Q: The target is a bacterial thioredoxin domain-containing protein: MGGRPERKRDSTSGASAVRAFERLTEGDFHHRIARTAGIAVVLFTAPHCGACRRWRQLLPSVLDETVDALYEVDVSEATGVARYFEIFHLPTIYLYRDGRFHAELQCPPQAALIRAATRALLDAPAQDEPG

The starting nanobody, numbered sequentially along its chain, is: EVQLVESGGGLVKPGGSLRLSCAASGRSISTGNMAWFRQAPGKEREFVSAIVFYGNTLYADSVKGRFTISRDNAKNSLYLQMNSLRAEDTAVYYCAALQDRSAGFRVGDLDYWGQGTLVTVSS

A model of the two together, with the target as the first chain:
Amino acid sequence: MGGRPERKRDSTSGASAVRAFERLTEGDFHHRIARTAGIAVVLFTAPHCGACRRWRQLLPSVLDETVDALYEVDVSEATGVARYFEIFHLPTIYLYRDGRFHAELQCPPQAALIRAATRALLDAPAQDEPG
Amino acid sequence: EVQLVESGGGLVKPGGSLRLSCAASGRSISTGNMAWFRQAPGKEREFVSAIVFYGNTLYADSVKGRFTISRDNAKNSLYLQMNSLRAEDTAVYYCAALQDRSAGFRVGDLDYWGQGTLVTVSS
């Protein structure tokens, strides 16, 4: 019997509802993604990436009610993952559904646009996995 | 400030080879994203090839399989090995760089450009 994982956050009163990014490494990326039920967002970043900082700041609060997990991958460290997906721009943002690649999110880093684009992608059929 | 200087252009017969070099100087370019563009007479500047700081590469369809981009971080230099050259490869070749790692490889996304080096492929 499969099901969505519970949110990992403490449910105590007064705690932030905003998820924190969990960092994935080259060694655990595929394993962790495959075992994540529900909606996951993967943000690919690197040091010295201005747009990456903006997305890192926006995604937790903007997508809190939509996603079950937020992951970050530093491509300067996880070069094998970056090669696997043929990533050549940053940030790159992927949506996963029940451990399977669903879509790439591409939109301006504005809350309303992010929410609308994410909903539209989740309502659409899965795209082919990049790479 | 970053400065880019291309070299290695010249006249070559069809089917020949040339190796272009781009020496970069200035802060923070040796680990950044870099690209080659070219501009034939009367045409717009077009993408040829790019390499991102973690090593992934991209090629225009017209040069894929014939051209190879590479980078030597110790020499702060970018290279383009051009094999099986054709008349349509005749152009001024430009090295370009992006200081911030966030942008793509459209002409408007690149911060720095070299002066260019002319490649002429002619019998």
């Amino acid at each position: 019997m499969g099901g969505r994982p519970e949110r990992k956050r403490d449910s105590t009163s007064g705690a932030s509802a905003v998820r924190a990014f969990e960092r994935l490494t080259e060694g655990d990326f595929h394993h962790r993604i495959a075992r994540t039920a529900g909606i996951a967002v993967v943000l690919f970043t690197a040091p010295h990436c201005g747009a990456c900082r903006r997305w890192r700041q926006l995604l937790p609060s903007v997508l809190d009610e939509t996603v079950d997990a937020l992951y970050e991958v530093d491509v300067s460290e996880a070069t094998g993952v970056a090669r696997y997906f043929e990533i050549f721009h940053l940030p790159t943002i992927y949506l996963y559904r029940d451990g399977r690649f669903h879509a790439e999110l591409q939109c301006p880093p504005q809350a309303a646009l992010i929410r609308a684009a994410t909903r539209a992608l989740l309502d659409a059929p899965a795209q082919d996995e990049p790479g | 400030e970053v400065q880019l200087v291309e070299s290695g252009g010249g006249l070559v017969k069809p089917g020949g080879s040339l190796r272009l070099s781009c020496a970069a100087s200035g802060r923070s370019i040796s680990t950044g994203n870099m690209a080659w563009f070219r501009q034939a007479p009367g045409k717009e500047r077009e993408f040829v090839s790019a390499i991102v700081f973690y090593g992934n590469t991209l090629y225009a369809d017209s040069v894929k399989g014939r051209f190879t981009i590479s980078r030597d971080n110790a020499k702060n230099s970018l290279y383009l090995q051009m094999n099986s050259l054709r008349a349509e490869d005749t152009a001024v070749y430009y090295c370009a760089a992006l200081q911030d790692r966030s942008a793509g490889f459209r002409v408007g996304d690149l911060d720095y450009w070299g002066q260019g080096t002319l490649v002429t492929v002619s019998s």

A: All structures and outcomes here are computed predictions about the interface, not measurements.

Q: Is R101S, in the binder's CDR3, predicted to favour binding?

A: The starting design has no reliable pose, so the arginine's contacts are unknown. The prediction is unfavourable. The mutant cannot be placed either, leaving the cause unclear, and the start remains the baseline.

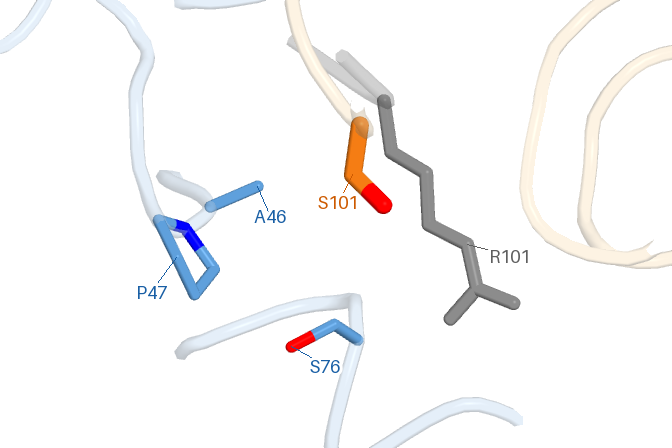
R101S near target A46, P47 and S76, with the old binder overlaid on the new pose, the old side chain gray, the new orange and target residues blue. The close-ups each come from a single predicted structure, whose polar contacts are dashed; the text goes by what most predictions agree on, which may be fewer bonds.

Q: R101G at the same spot: good idea or bad?

A: Bad; predicted binding drops, and arginine stays. There is still no dependable pose to explain why.

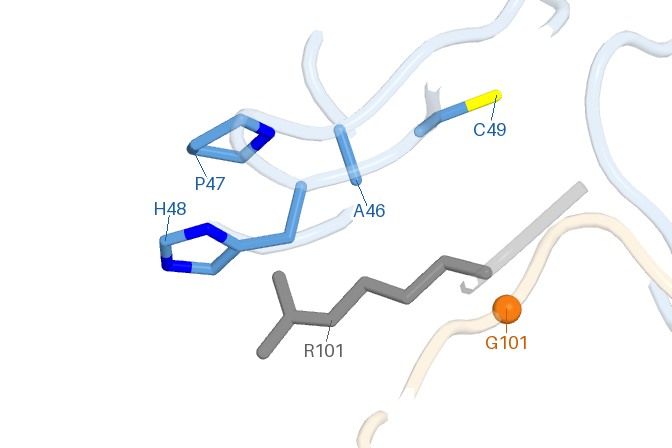
R101G beside target A46, P47, H48 and C49.

Q: Could V52G, in CDR2, tighten the modelled hold?

A: The valine's partners are also unknown. The predicted hold is looser, so valine stays. The placement remains too uncertain to suggest a reason.

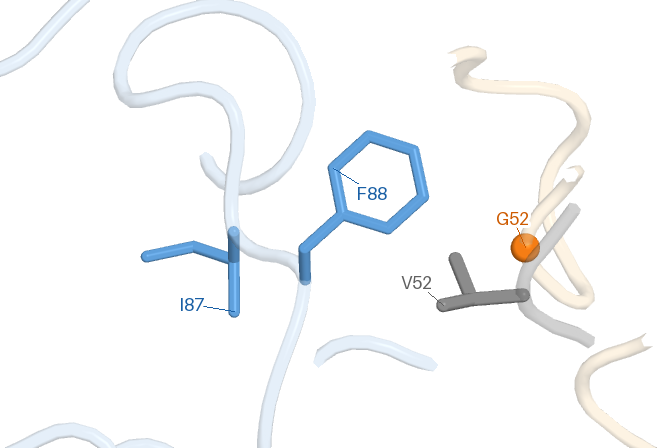
V52G near target I87 and F88.

Q: Weaker or stronger in prediction with L58R, in CDR2?

A: The leucine has no contacts that can be trusted. Predicted binding is far stronger, making this the baseline. The binder now docks confidently, with its R58 against target F88. Arginine's flat, charged end may suit that aromatic ring.

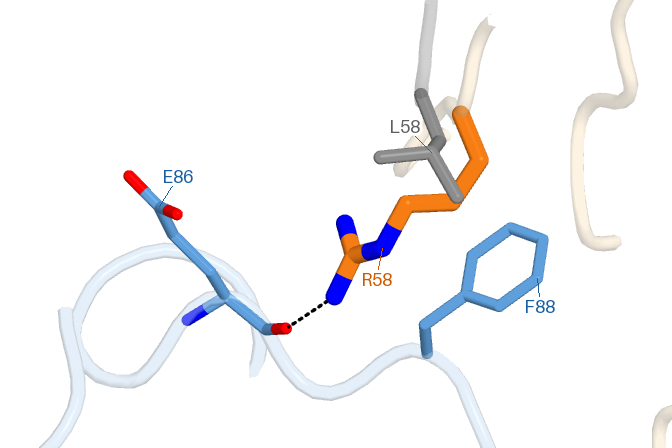
L58R with target E86 and F88.

Q: Tighter or looser computed binding after D100L, in CDR3?

A: The aspartate hydrogen-bonds to the backbone of target G50. Computed binding is far looser, so it stays. The pose becomes uncertain, plausibly because leucine's side chain cannot form that bond.

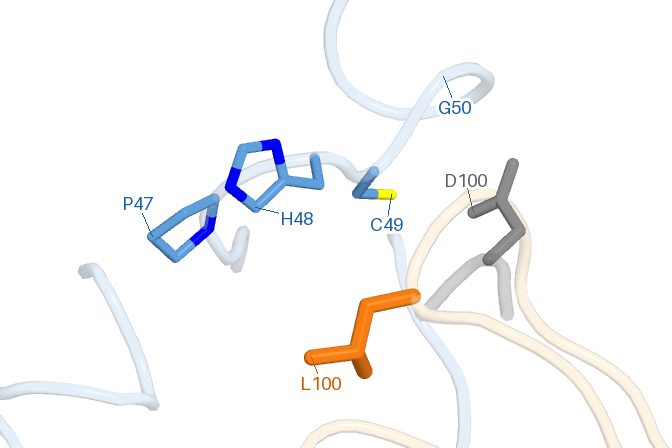
D100L beside target P47 through G50.

Q: Do the predictions favour V52M together with A103Q?

A: Binder V52 rests on target F88, while A103 in CDR3 has no steady partner. The pair is predicted to be unfavourable and is dropped. Methionine still meets target F88 and glutamine gains no lasting contact, but binder Y54 loses its bond to the F88 backbone. Extra bulk may shift CDR2, though neither mutation is isolated.

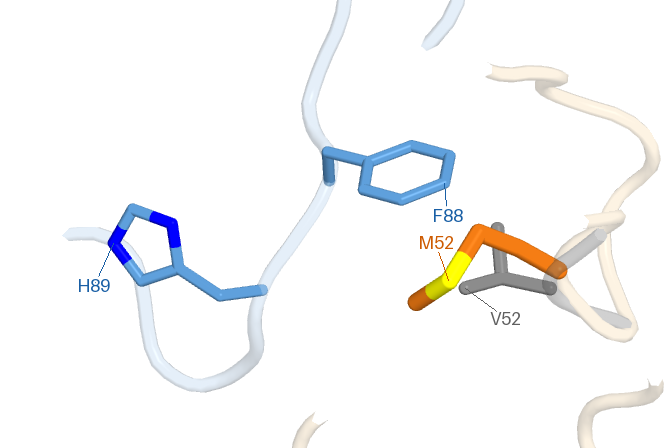
V52M near target F88 and H89.

Q: R101S with L58R in place: good idea or bad?

A: Binder R101 now lies against target H48 and C49 and bonds to the backbones of P47 and H48. Good idea; predicted affinity rises, and the baseline takes it. Serine keeps the backbone pairing with target H48 and bonds further to that backbone, giving up the other contacts. A small residue may fit better here, but apparently only once the binder has a settled pose.

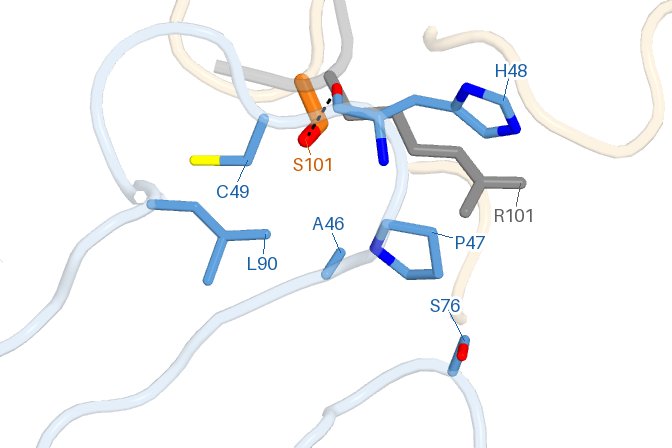
R101S among target P47, H48, C49 and L90.

Q: Could R58M give a tighter predicted hold?

A: The arginine leans on target F88. The predicted hold is far looser, so arginine stays. With methionine the docking turns unreliable, suggesting that, as with leucine, hydrophobic bulk is not enough.

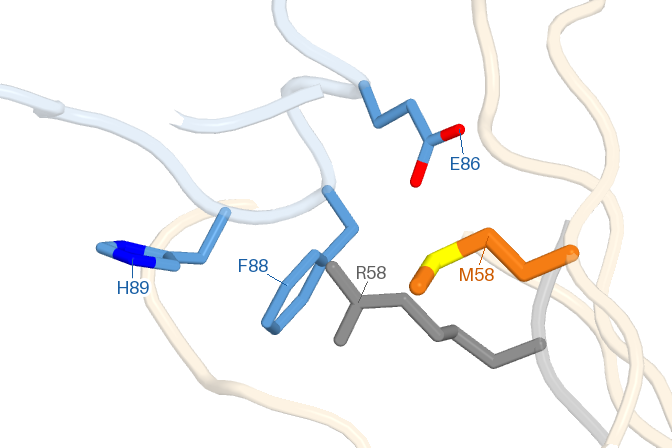
R58M near target E86, F88 and H89.

Q: Is modelled binding weaker or stronger with F53Y, in CDR2?

A: The phenylalanine touches target A46 and S76. Modelled binding is much weaker, and the baseline stands. Tyrosine keeps only target A46, while binder N56 leaves target E86 and binder S102 loses its bond to target G50. The added hydroxyl may fit poorly and displace the loops.

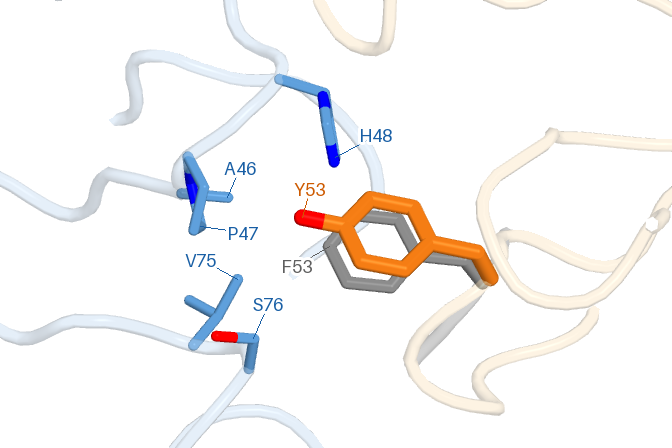
F53Y with target A46, H48, V75 and S76.

Q: Tighter or looser in prediction after N56W plus Q99Y?

A: N56 in CDR2 bonds to the backbones of target A82 and I87 and touches E86; Q99 in CDR3 grazes target H48. Predicted binding is far looser, so neither is kept. No clear pose remains. Losing asparagine's compact, hydrogen-bonding amide could matter, but the two effects cannot be separated.

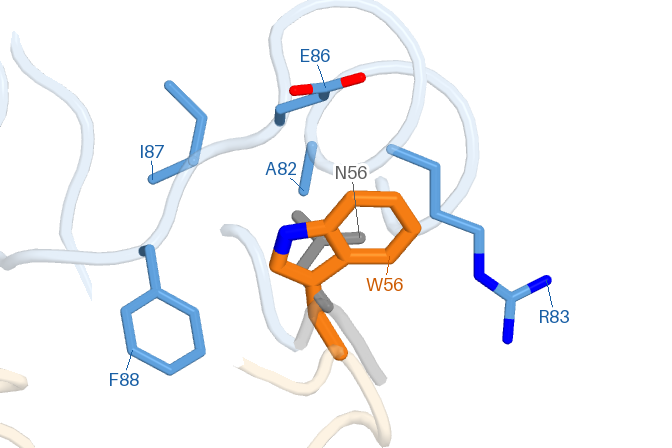
N56W among target A82, R83, E86 and I87.

Q: Is R58K expected to be favourable?

A: The arginine's partner is target F88. The prediction is unfavourable, so arginine remains. Lysine still meets that ring, as binder A50 now does, but binder N56 loses target E86. Lysine costs less than methionine, suggesting that positive charge helps and arginine's shape adds something more.

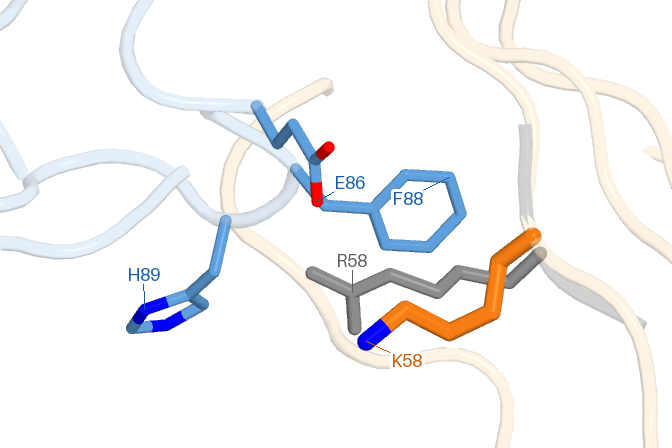
R58K beside target E86, F88 and H89.

Q: F53V: good idea or bad?

A: The ring sits against target A46 and S76. Bad idea; predicted binding drops sharply, and phenylalanine stays. Valine makes no steady contact, probably being too short. Binder S101 gains a bond to the target P47 backbone, but binder N56 again loses target E86.

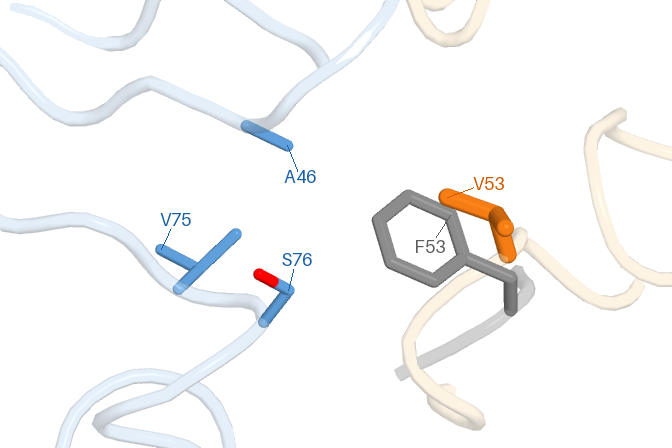
F53V near target A46, V75 and S76.

Q: Could G32Y, in CDR1, tighten the computed hold?

A: The glycine has no lasting target contact. Yes, the computed hold is tighter, and G32Y joins the baseline. Tyrosine has no lasting contact either, so the contacts do not explain the gain.

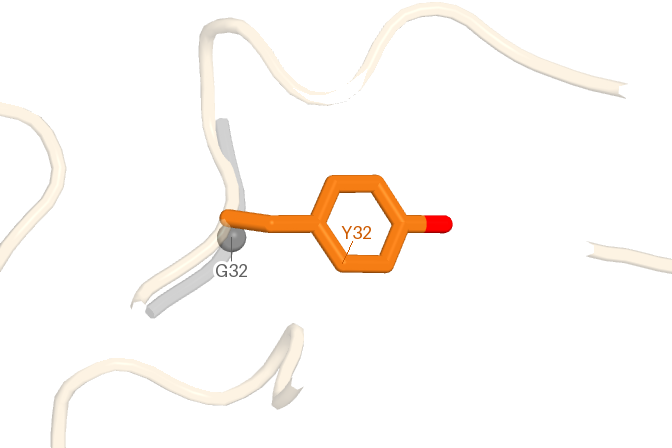
G32Y, with no target residue close enough to draw.

Q: Weaker or stronger in prediction with T57V and D100Y?

A: T57 in CDR2 brushes target F88, and binder D100 bonds to the target G50 backbone. Predicted binding is far weaker, and both are discarded. The pose becomes unreliable, as with D100L, which points to the lost aspartate, although T57V may contribute.

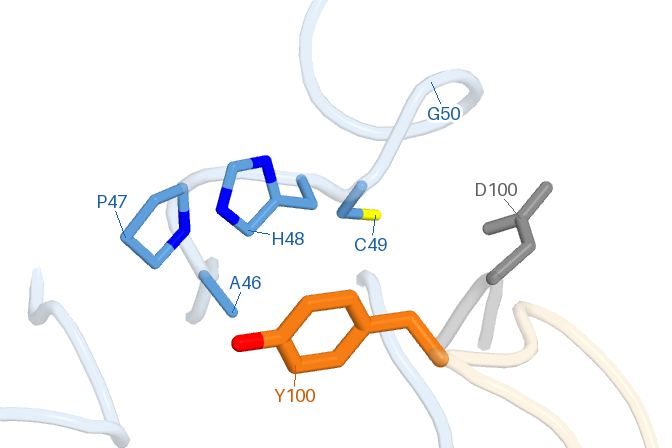
D100Y beside target A46 through G50.

Q: Tighter or looser modelled binding after Y54Q with S102M?

A: Y54 in CDR2 nestles against target V75, A82 and I87, with hydrogen bonds to R83, I87 and F88. S102 in CDR3 touches target C49 and A51 and bonds to the G50 and A51 backbones. Modelled binding is far looser, so the baseline stands. The mutant cannot be placed reliably; losing either the aromatic ring or the small hydroxyl side chain could be responsible.

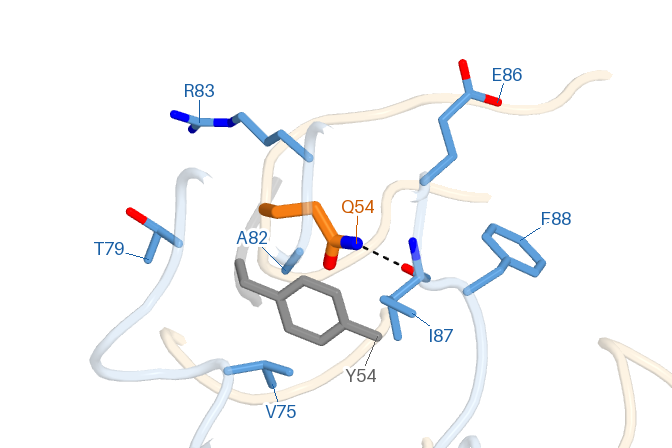
Y54Q among target V75, A82, R83, I87 and F88.

Q: Do the predictions favour V52H?

A: The valine contacts target F88. The prediction is strongly unfavourable, so valine stays. Histidine keeps that contact and bonds to the same residue's backbone. Binder Q99 and S101 gain contacts with target H48 and L90 respectively, but S101 loses a bond to the H48 backbone. The larger, polar ring may disturb the fit despite the added contacts.

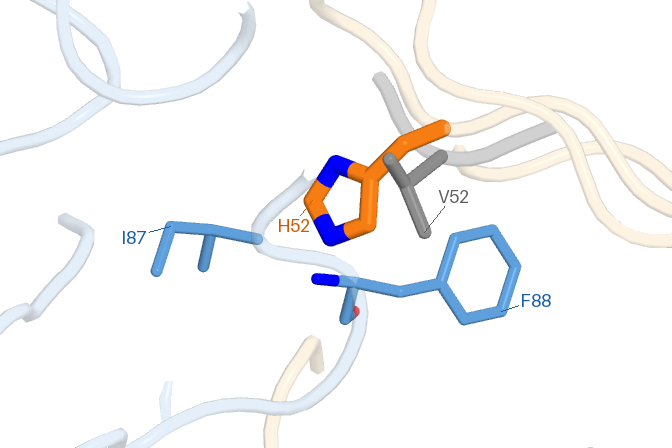
V52H with target I87 and F88.

Q: A50V with Q99Y: good idea or bad?

A: A50 in CDR2 only skims target F88, as binder Q99 does target H48. Bad idea; predicted binding falls steeply, and neither is kept. Valine presses on target F88, and tyrosine touches and bonds to target H48, but binder S102 loses its bonds to target G50 and A51. The combined bulk may lift CDR3 from that backbone.

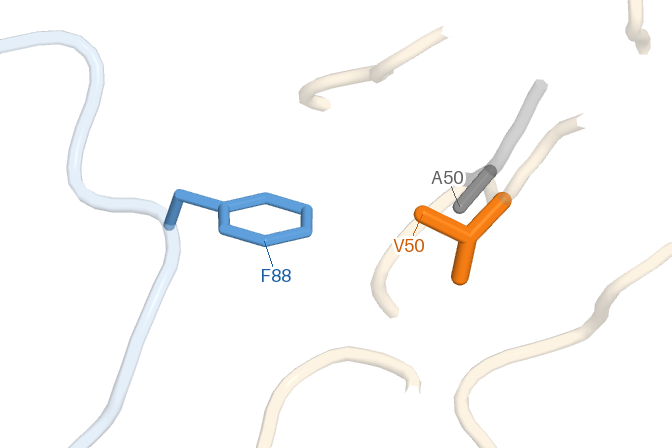
A50V beside target F88.

Q: Could L98V with S101A, both in CDR3, tighten the predicted hold?

A: The leucine has no steady target partner, and the serine bonds to the target H48 backbone. Yes, the predicted hold is tighter, and both enter the baseline. Valine also lacks a partner, while alanine keeps the backbone pairing and fits against target H48 and C49. Binder T31 gains a bond to target H48, which binder F53 now touches too. Binder Y54 loses its bond to target F88, and binder S102 its contact with target C49. A snugger fit around target H48 may explain the gain, but neither mutation can take the credit alone.

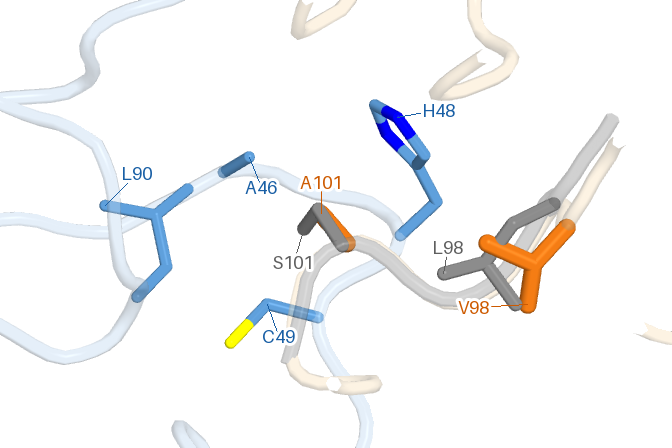
S101A and L98V with target A46, H48, C49 and L90.

Q: Which design ranks best overall?

A: The one carrying G32Y, L58R, L98V and R101A relative to the start. It has a confident modelled interface and is predicted to bind far better: EVQLVESGGGLVKPGGSLRLSCAASGRSISTYNMAWFRQAPGKEREFVSAIVFYGNTRYADSVKGRFTISRDNAKNSLYLQMNSLRAEDTAVYYCAAVQDASAGFRVGDLDYWGQGTLVTVSS

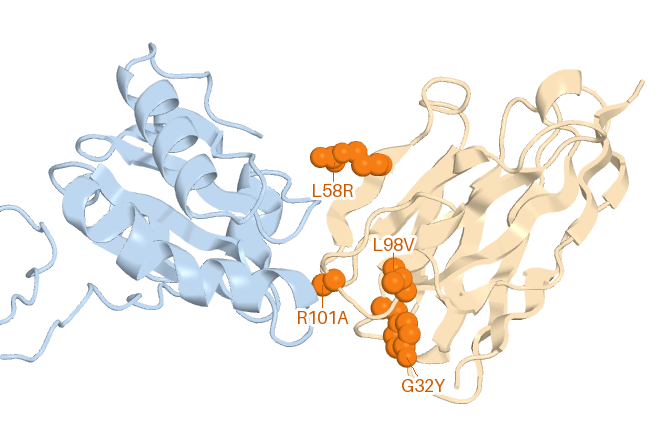
The whole final complex, with the target pale blue, the binder pale orange and side chains that differ from the start as orange spheres.

Q: What does this target want from a binder?

A: In CDR2, the predictions favour arginine at 58 and compact valine at 52, which join CDR3's F105 around target F88. In the best design, that arginine also bonds to the target E86 backbone. Phenylalanine at 53 covers target A46, H48, V75 and S76. Tyrosine at 54 and asparagine at 56 supply packing and hydrogen bonds around target A82 and I87, though their replacements appear only in paired mutations.

In CDR3, they favour aspartate at 100, a small residue such as alanine at 101 once R58 is present, and serine at 102, all bonding to the target backbone between H48 and A51. CDR1 adds T31 against target H48, and tyrosine at 32 is preferred without an evident contact.

They disfavour uncharged hydrophobic residues at binder positions 58 and 100, shrinking or enlarging 52 or 53, and added bulk that gains local contacts at the cost of hydrogen bonds to the target backbone.